Target, bacterial Activator of Hsp90 ATPase homologue 1/2-like C-terminal domain-containing protein: MPTTNVERFVGAPRANVFRALLDARSVRTWMVPDGMSSRVLEFDPRVGGRFRISLTYDRPTEAGKTTAHTDTFHGVFARLVPDREVVQTVEFETEDPDLRGEMTVTYTLVDAPGGTTVTARHENLPPGLSPRDNETGFRMALAKLARLNERAAED

Starting nanobody, numbered sequentially along the chain: DVQLVESGGGLVQAGGSLGLSCAASGTTLSSYAVGWYRQAPGKQREMVATSYITGTIDYADSAKGRFTISRDNAKNTVYLQMNSLKPEDTAVYYCNYKSYGMYVPDRGYWGQGTQVTVSS

A model of the two together, with the target as the first chain:
């Protein structure tokens, strides 16, 4: 099962970044691809707490004029180390045999000059989840996380 | 660039057979779920057959027992063998490779299509 690892510098203290990882309003803003909208359906950011998020295309896809597609996933906050680490289980709500199974995402926060280095490690990717596309998606999401935190710091 | 090129379409009499091919470039076939879809005039595009990465194969009810999807990973090509063709099978046939990522939009790669016409 493949693992991906993506790193991003964020110009904000670890505490601010940690809060944005665990705040539903923030997650709705940064953890969403361009061209999609997010609904945070469940979000209990404590060890053993559940989350459930639904991503919906802003426009119908061109896959044979298919209707708008919604990707829903859920999981559990498996480990929280204040200002340092967030571990989540993640699983798609899907009938696609290529996408079934539990994955693990680990966010690690480390001090760096002028801010924080965030590493997102994604493990146990199902066969249908392309490692390269997954890295691209995480890179884009972490860039939004950075902008969110850097905008707040500038105000 | 991922490019998909369908071939093998044409005119065939009812009861006949036709083999479609979909050659891929810019990627590796084994990394994708692959499907055949069709669109008849005035109708929505519909799934005909899907070959999942895990090895599961799913057919539309209209295709079961008559159509067979298969892969040749060495040639980076997927096939649809169509037997016992009916006029109702007349459509443009498209192949589709599905690409997924956690935080990227799901989307497929599509070919330009190949026309299949079944005369009565």
């Amino acid at each position: 099962m493949p693992t991906t690892n993506v790193e991003r510098f964020v110009g904000a203290p670890r505490a601010n970044v940690f809060r944005a990882l665990l705040d539903a309003r923030s997650v709705r803003t940064w953890m969403v691809p361009d061209g999609m909208s997010s609904r945070v359906l469940e979000f209990d950011p404590r060890v053993g707490g559940r989350f459930r998020i639904s991503l919906t295309y802003d426009r119908p896809t061109e896959a044979g004029k298919t209707t708008a597609h919604t990707d829903t996933f859920h999981g559990v906050f498996a480990r929280l180390v204040p200002d340092r680490e967030v571990v989540q289980t993640v699983e798609f709500e899907t009938e696609d045999p290529d996408l079934r199974g539990e994955m693990t995402v680990t966010y690690t926060l480390v001090d760096a000059p002028g801010g924080t280095t965030v590493t997102a490690r994604h493990e146990n990717l199902p066969p249908g989840l392309s490692p390269r596309d997954n890295e691209t998606g995480f890179r884009m999401a972490l860039a939004k996380l950075a902008r969110l935190n850097e905008r707040a710091a500038e105000d | 660039d991922v490019q998909l090129v369908e071939s093998g379409g044409g005119l065939v009499q009812a009861g006949g057979s036709l083999g479609l091919s979909c050659a891929a470039s810019g990627t590796t076939l084994s990394s994708y779920a692959v499907g055949w879809y069709r669109q008849a005039p005035g109708k929505q595009r519909e799934m005909v057959a899907t070959s999942y990465i895990t090895g599961t194969i799913d057919y539309a009810d209209s295709a079961k027992g008559r159509f067979t999807i298969s892969r040749d990973n060495a040639k980076n090509t997927v096939y649809l063998q169509m037997n016992s063709l009916k006029p109702e099978d007349t459509a443009v046939y498209y192949c589709n490779y599905k690409s997924y990522g956690m935080y990227v939009p799901d989307r497929g790669y599509w070919g330009q299509g190949t026309q299949v016409t079944v005369s009565s």

Every structure and effect described here comes from computation, not measurement.

What do I53V in the nanobody's CDR2 and G101Q and Y103A in its CDR3 do together?

Prediction: Binding is much weaker. In the starting design, I53 meets target D98 and P127, G101 grazes target L129, D133 and N134, and Y103 rests against target M31, F73, G137 and F138. The variant cannot be placed reliably, and no single mutation can be blamed.

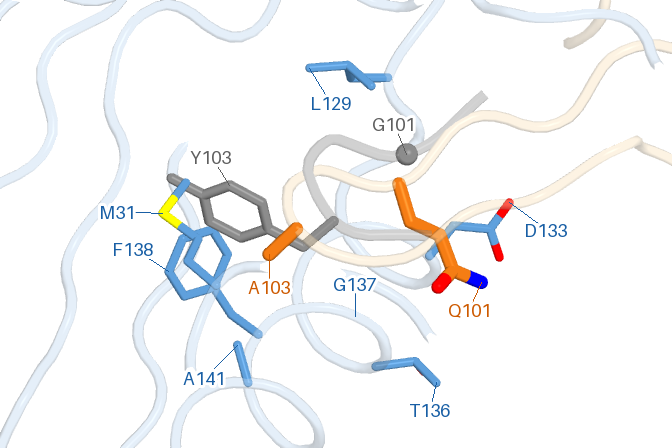
Y103A and G101Q near target M31, D133 and F138, with old side chains gray, new ones orange and target residues blue. These views use one predicted model apiece and draw its polar contacts as dashes; the text follows the consensus of the predictions, so the two can differ.

What happens with Y103L?

Prediction: Binding is stronger, and this becomes the running best. Leucine keeps the tyrosine's contacts, so this largely nonpolar patch appears to need neither a ring nor a hydroxyl. Binder Y100, G101 and D106 also gain contacts with target K65, while V104 loses target T136 and W110 loses target A63.

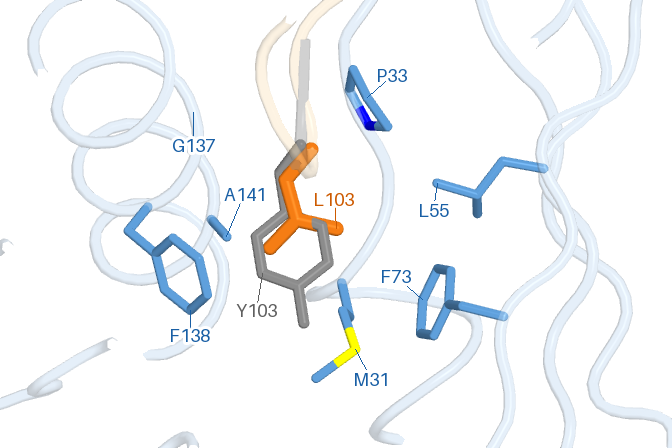
Y103L beside target M31, F73, G137 and F138.

How does the running best respond to I53Y, Y100W and G101D?

Prediction: The combination is computed to be very unfavorable. Beforehand, Y100 in CDR3 hydrogen-bonds to target D96, G128 and S130, and the G101 backbone bonds to target K65. All the replacements are larger and may crowd the interface, but the model finds no dependable arrangement to inspect.

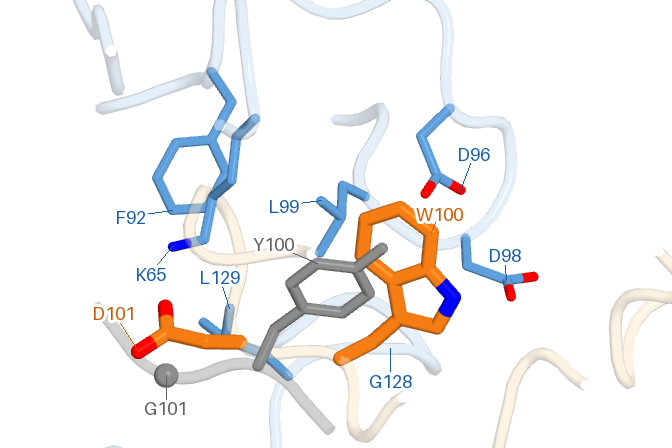
Y100W and G101D laid onto the earlier design's pose, near target K65, D96 and L99.

What is the effect of Y100N?

Prediction: Binding weakens. Asparagine still touches target K65 and L99, keeps the backbone bond to S130 and bonds to the G128 backbone. It loses the hydrogen bond to target D96, probably because it is too short.

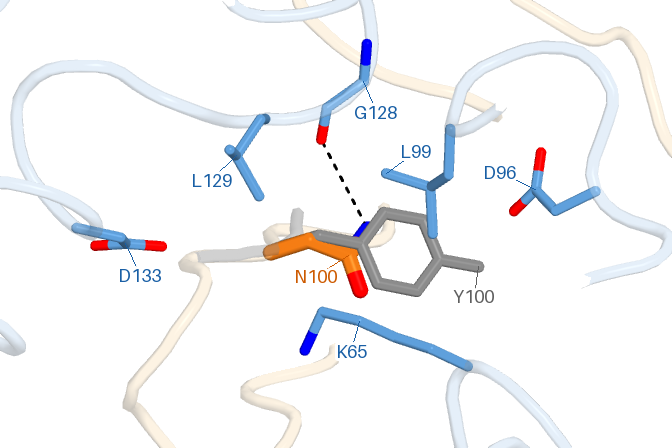
Y100N among target K65, D96, L99 and G128.

How does P105F in CDR3 fare?

Prediction: It is computed to be unfavorable. Proline sits against target P33 and Y57, whereas phenylalanine meets G35, M36 and Y57. Binder S99 and M102 lose their hydrogen bonds to target D133 and N134, suggesting that replacing the compact, rigid proline unsettles the loop.

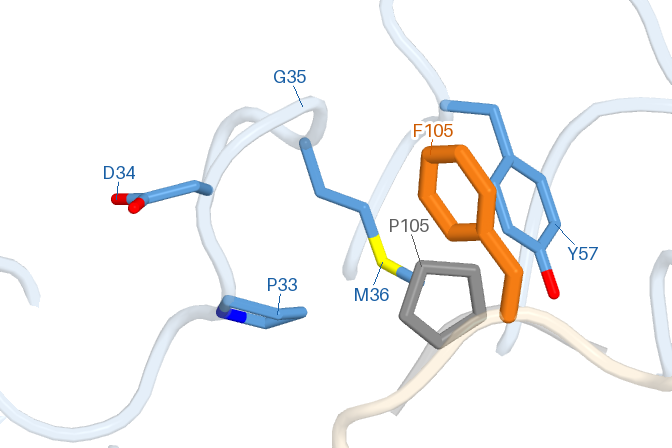
P105F beside target P33, G35, M36 and Y57.

What follows from G101Y?

Prediction: Binding is far weaker. Glycine bonds to target K65 through its backbone, and with tyrosine the complex cannot be modelled with confidence. The loop probably needs glycine's small size or unusual backbone freedom here.

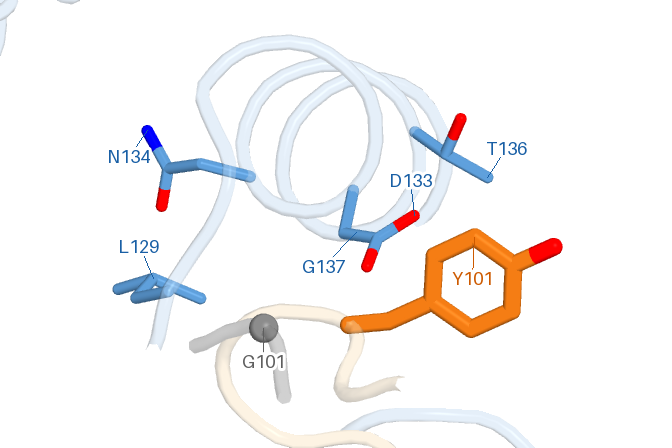
G101Y near target L129, D133 and N134.

What does M102I in CDR3 change?

Prediction: Binding is weaker. Methionine reaches into a pocket formed by target F73, V90, F92, H122 and F138, and its backbone bonds to N134. Isoleucine retains only F92 and F138 and adds target M103, while neighboring binder residues lose target K65. A long, flexible side chain seems to fit better than a branched one.

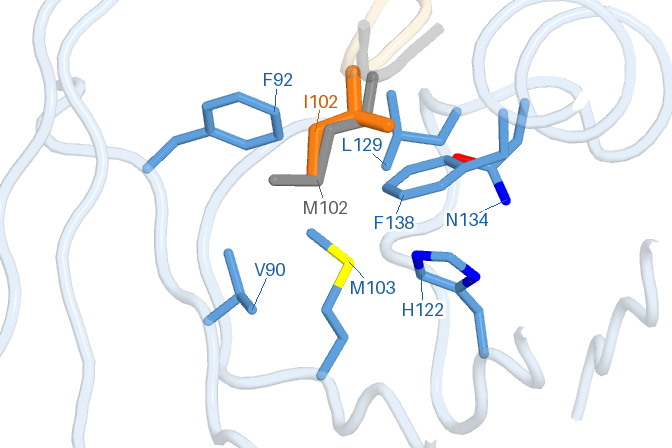
M102I among target V90, F92, M103, H122 and F138.

What about Y52D in CDR2?

Prediction: It is computed to be highly unfavorable. Tyrosine lies across target D96, P97 and D98, and the variant has no trustworthy placement. Aspartate likely both removes that broad contact and repels the acidic loop.

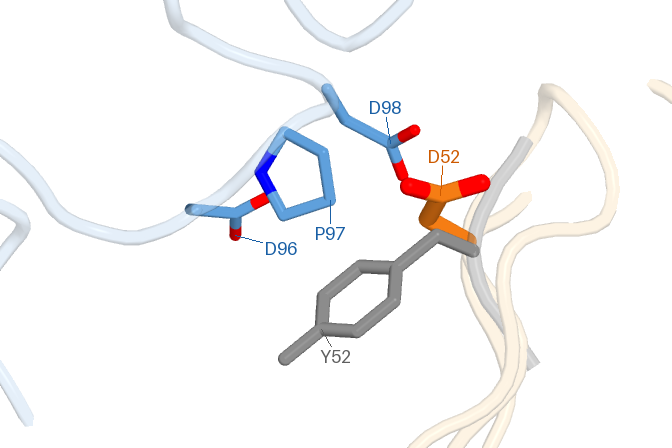
Y52D laid onto the earlier design's pose, facing target D96, P97 and D98.

How do A33L in CDR1, Y52R and S99G in CDR3 combine?

Prediction: Binding is much weaker. R52 forms salt bridges with target D96 and D98 but leaves P97. G99 lacks serine's hydrogen bond to target D133, L33 loses alanine's faint contact with target D98, and binder Y100 no longer bonds to target D96. The salt bridges apparently do not repay these combined losses.

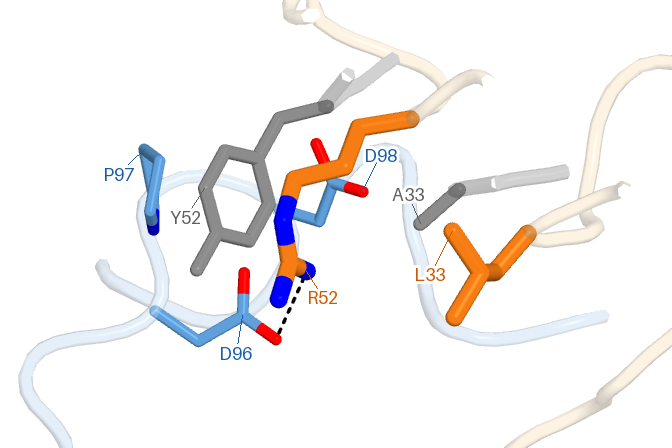
Y52R and A33L near target D96, P97 and D98.

What comes of G108D in CDR3?

Prediction: Binding strengthens, giving a new running best. Neither residue makes lasting contact with the target, and binder Y100 even loses its bond to target D96 and its side-chain contact with G128. The contacts do not explain the gain.

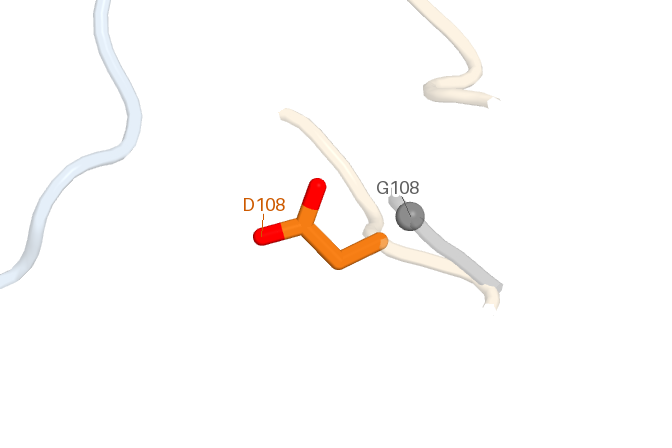
G108D, with no target residue close enough to be drawn.

What results from Y52S, I53L and P105A?

Prediction: Together they are computed to be strongly unfavorable. S52 only brushes target D98, and L53 loses the backbone bond to it. A105 keeps target Y57 but gives up P33 and M36. Both loops lose contact, so the cost cannot be assigned to one mutation.

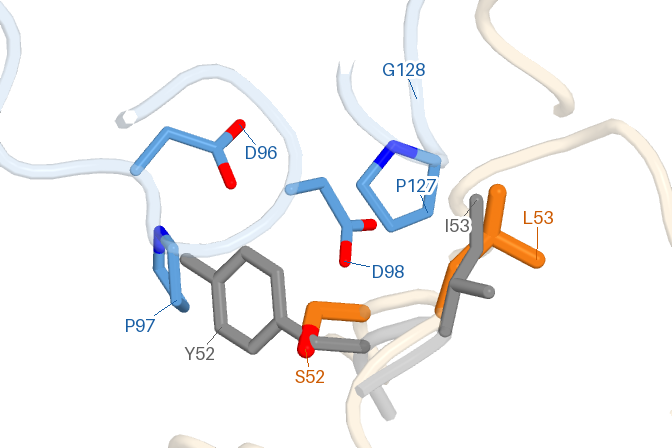
I53L and Y52S near target D96, P97, D98 and P127.

Does R107K in CDR3 make a difference?

Prediction: Binding is essentially unchanged, and the running best stays. Lysine forms a salt bridge with target D133 just as arginine does, so either positive side chain seems to serve.

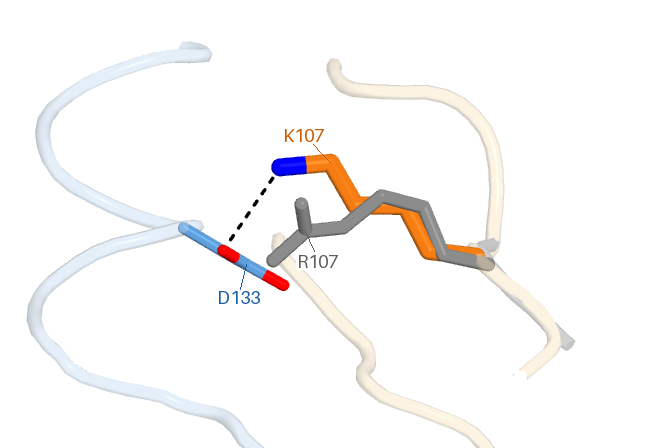
R107K beside target D133.

What does Y52R do alone?

Prediction: Binding is weaker. Arginine still lies along target D96, P97 and D98 and adds a salt bridge to D96, but binder T56 loses target P97. Tyrosine's flat ring may suit this spot better than a complementary charge does.

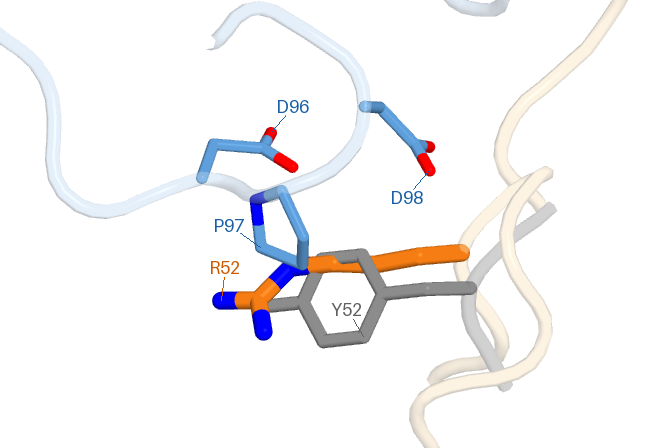
Y52R against target D96, P97 and D98.

How do S31L in CDR1, T54V in CDR2 and Y100R fare together?

Prediction: The set is computed to be favorable and becomes the running best. R100 forms a salt bridge with target D96 and a backbone bond to D133, keeping L99 and S130. V54 trades threonine's side-chain bond to target D98 for nonpolar contact with P97, while L31, like serine, only skims target P127. Binder V104 gains a backbone bond to target K65, and R107 loses its salt bridge. The new contacts plausibly help, but none of these mutations is tested alone.

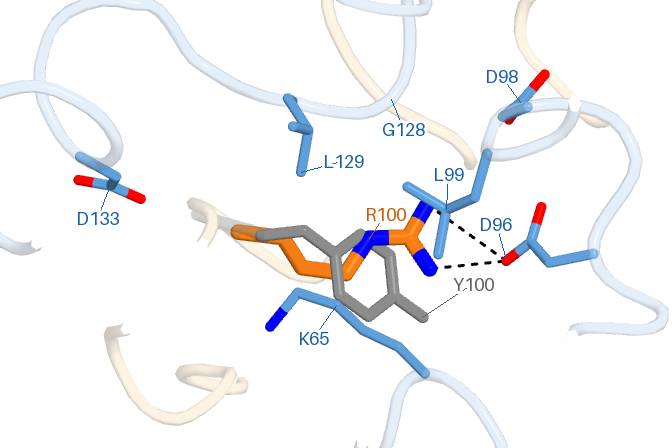
Y100R among target D96, L99 and D133.

What happens with S99L, L103F and D106T, all in CDR3?

Prediction: Binding is far weaker. L99 touches target S130 and D133 but loses serine's hydrogen bond, while F103 meets the same residues as leucine. T106 adds a bond to target Y57 and removes a negative charge near D71, yet loses A63, G64 and the K65 salt bridge. Binder M102 also loses target F138. The lost polar contacts may matter, though their shares are unknown.

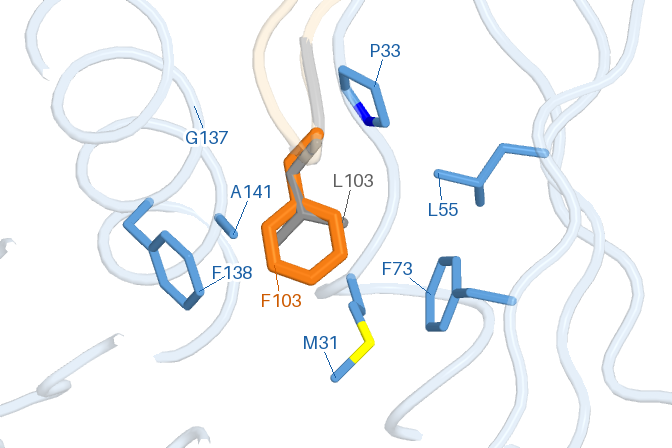
L103F beside target M31, F73, G137 and F138.

What is the effect of Y52D and T56N in CDR2 with G101V?

Prediction: They are computed to be very unfavorable. The original residues hold target D96 through D98, P97 and K65, respectively, and the variant yields no reliable complex. Y52D, already costly alone, could be enough to explain this.

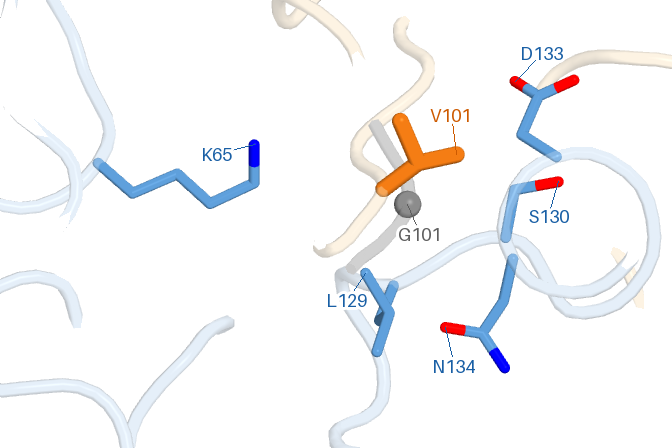
G101V near target K65, L129 and D133.

How do Y52F, T56V and G101Y play out?

Prediction: Binding is much weaker, and the placement is too uncertain to read new contacts. The CDR2 mutations beside target P97 are chemically mild, but G101Y has a similarly large effect alone, so little can be concluded about them.

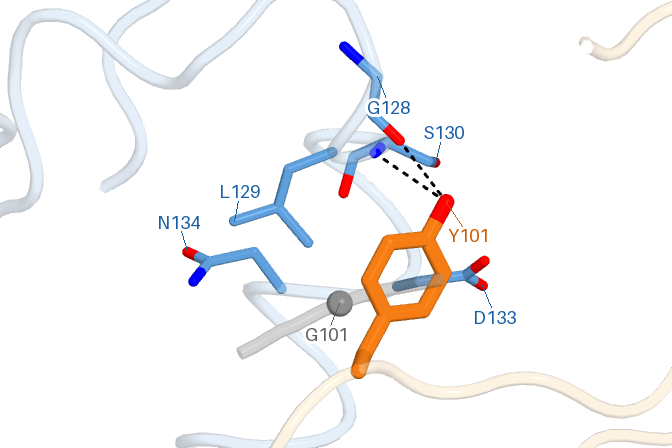
G101Y near target L129, S130 and D133.

The best design overall carries S31L, T54V, Y100R, Y103L and G108D. Its interface is modelled with confidence, and its predicted binding is far stronger than that of the starting nanobody.

Final sequence: DVQLVESGGGLVQAGGSLGLSCAASGTTLSLYAVGWYRQAPGKQREMVATSYIVGTIDYADSAKGRFTISRDNAKNTVYLQMNSLKPEDTAVYYCNYKSRGMLVPDRDYWGQGTQVTVSS

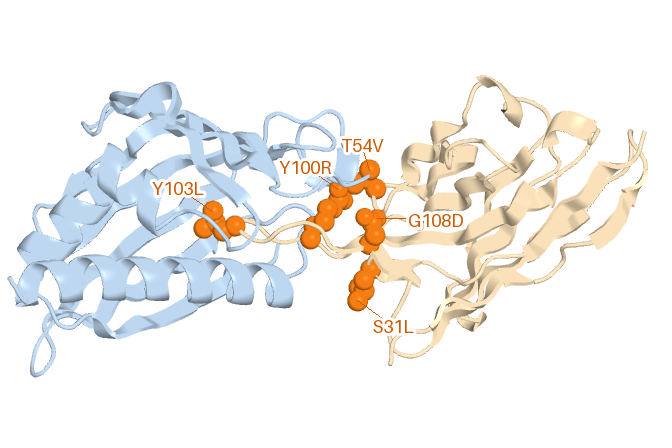
The final complex, with the target pale blue, the binder pale orange and side chains that differ from the start as orange spheres.

The predictions favor a CDR3 that fills the target's nonpolar surface around F73 and F138, with methionine at binder position 102 and leucine at 103, flanked by glycine at 101 and proline at 105. Polar contacts surround this core: binder S99 with target D133, binder D106 with target K65, and binder R100 with target D96, although these are only varied in combinations. Arginine and lysine serve equally at binder position 107, and aspartate is favored at 108 for reasons the contacts do not reveal.

In CDR2, the predictions favor tyrosine at 52 across the target's D96 to D98 loop, supported in the best design by binder I53, V54 and T56. They argue against aspartate or arginine at binder position 52, asparagine at 100, bulk at 101 or 105, and isoleucine at 102.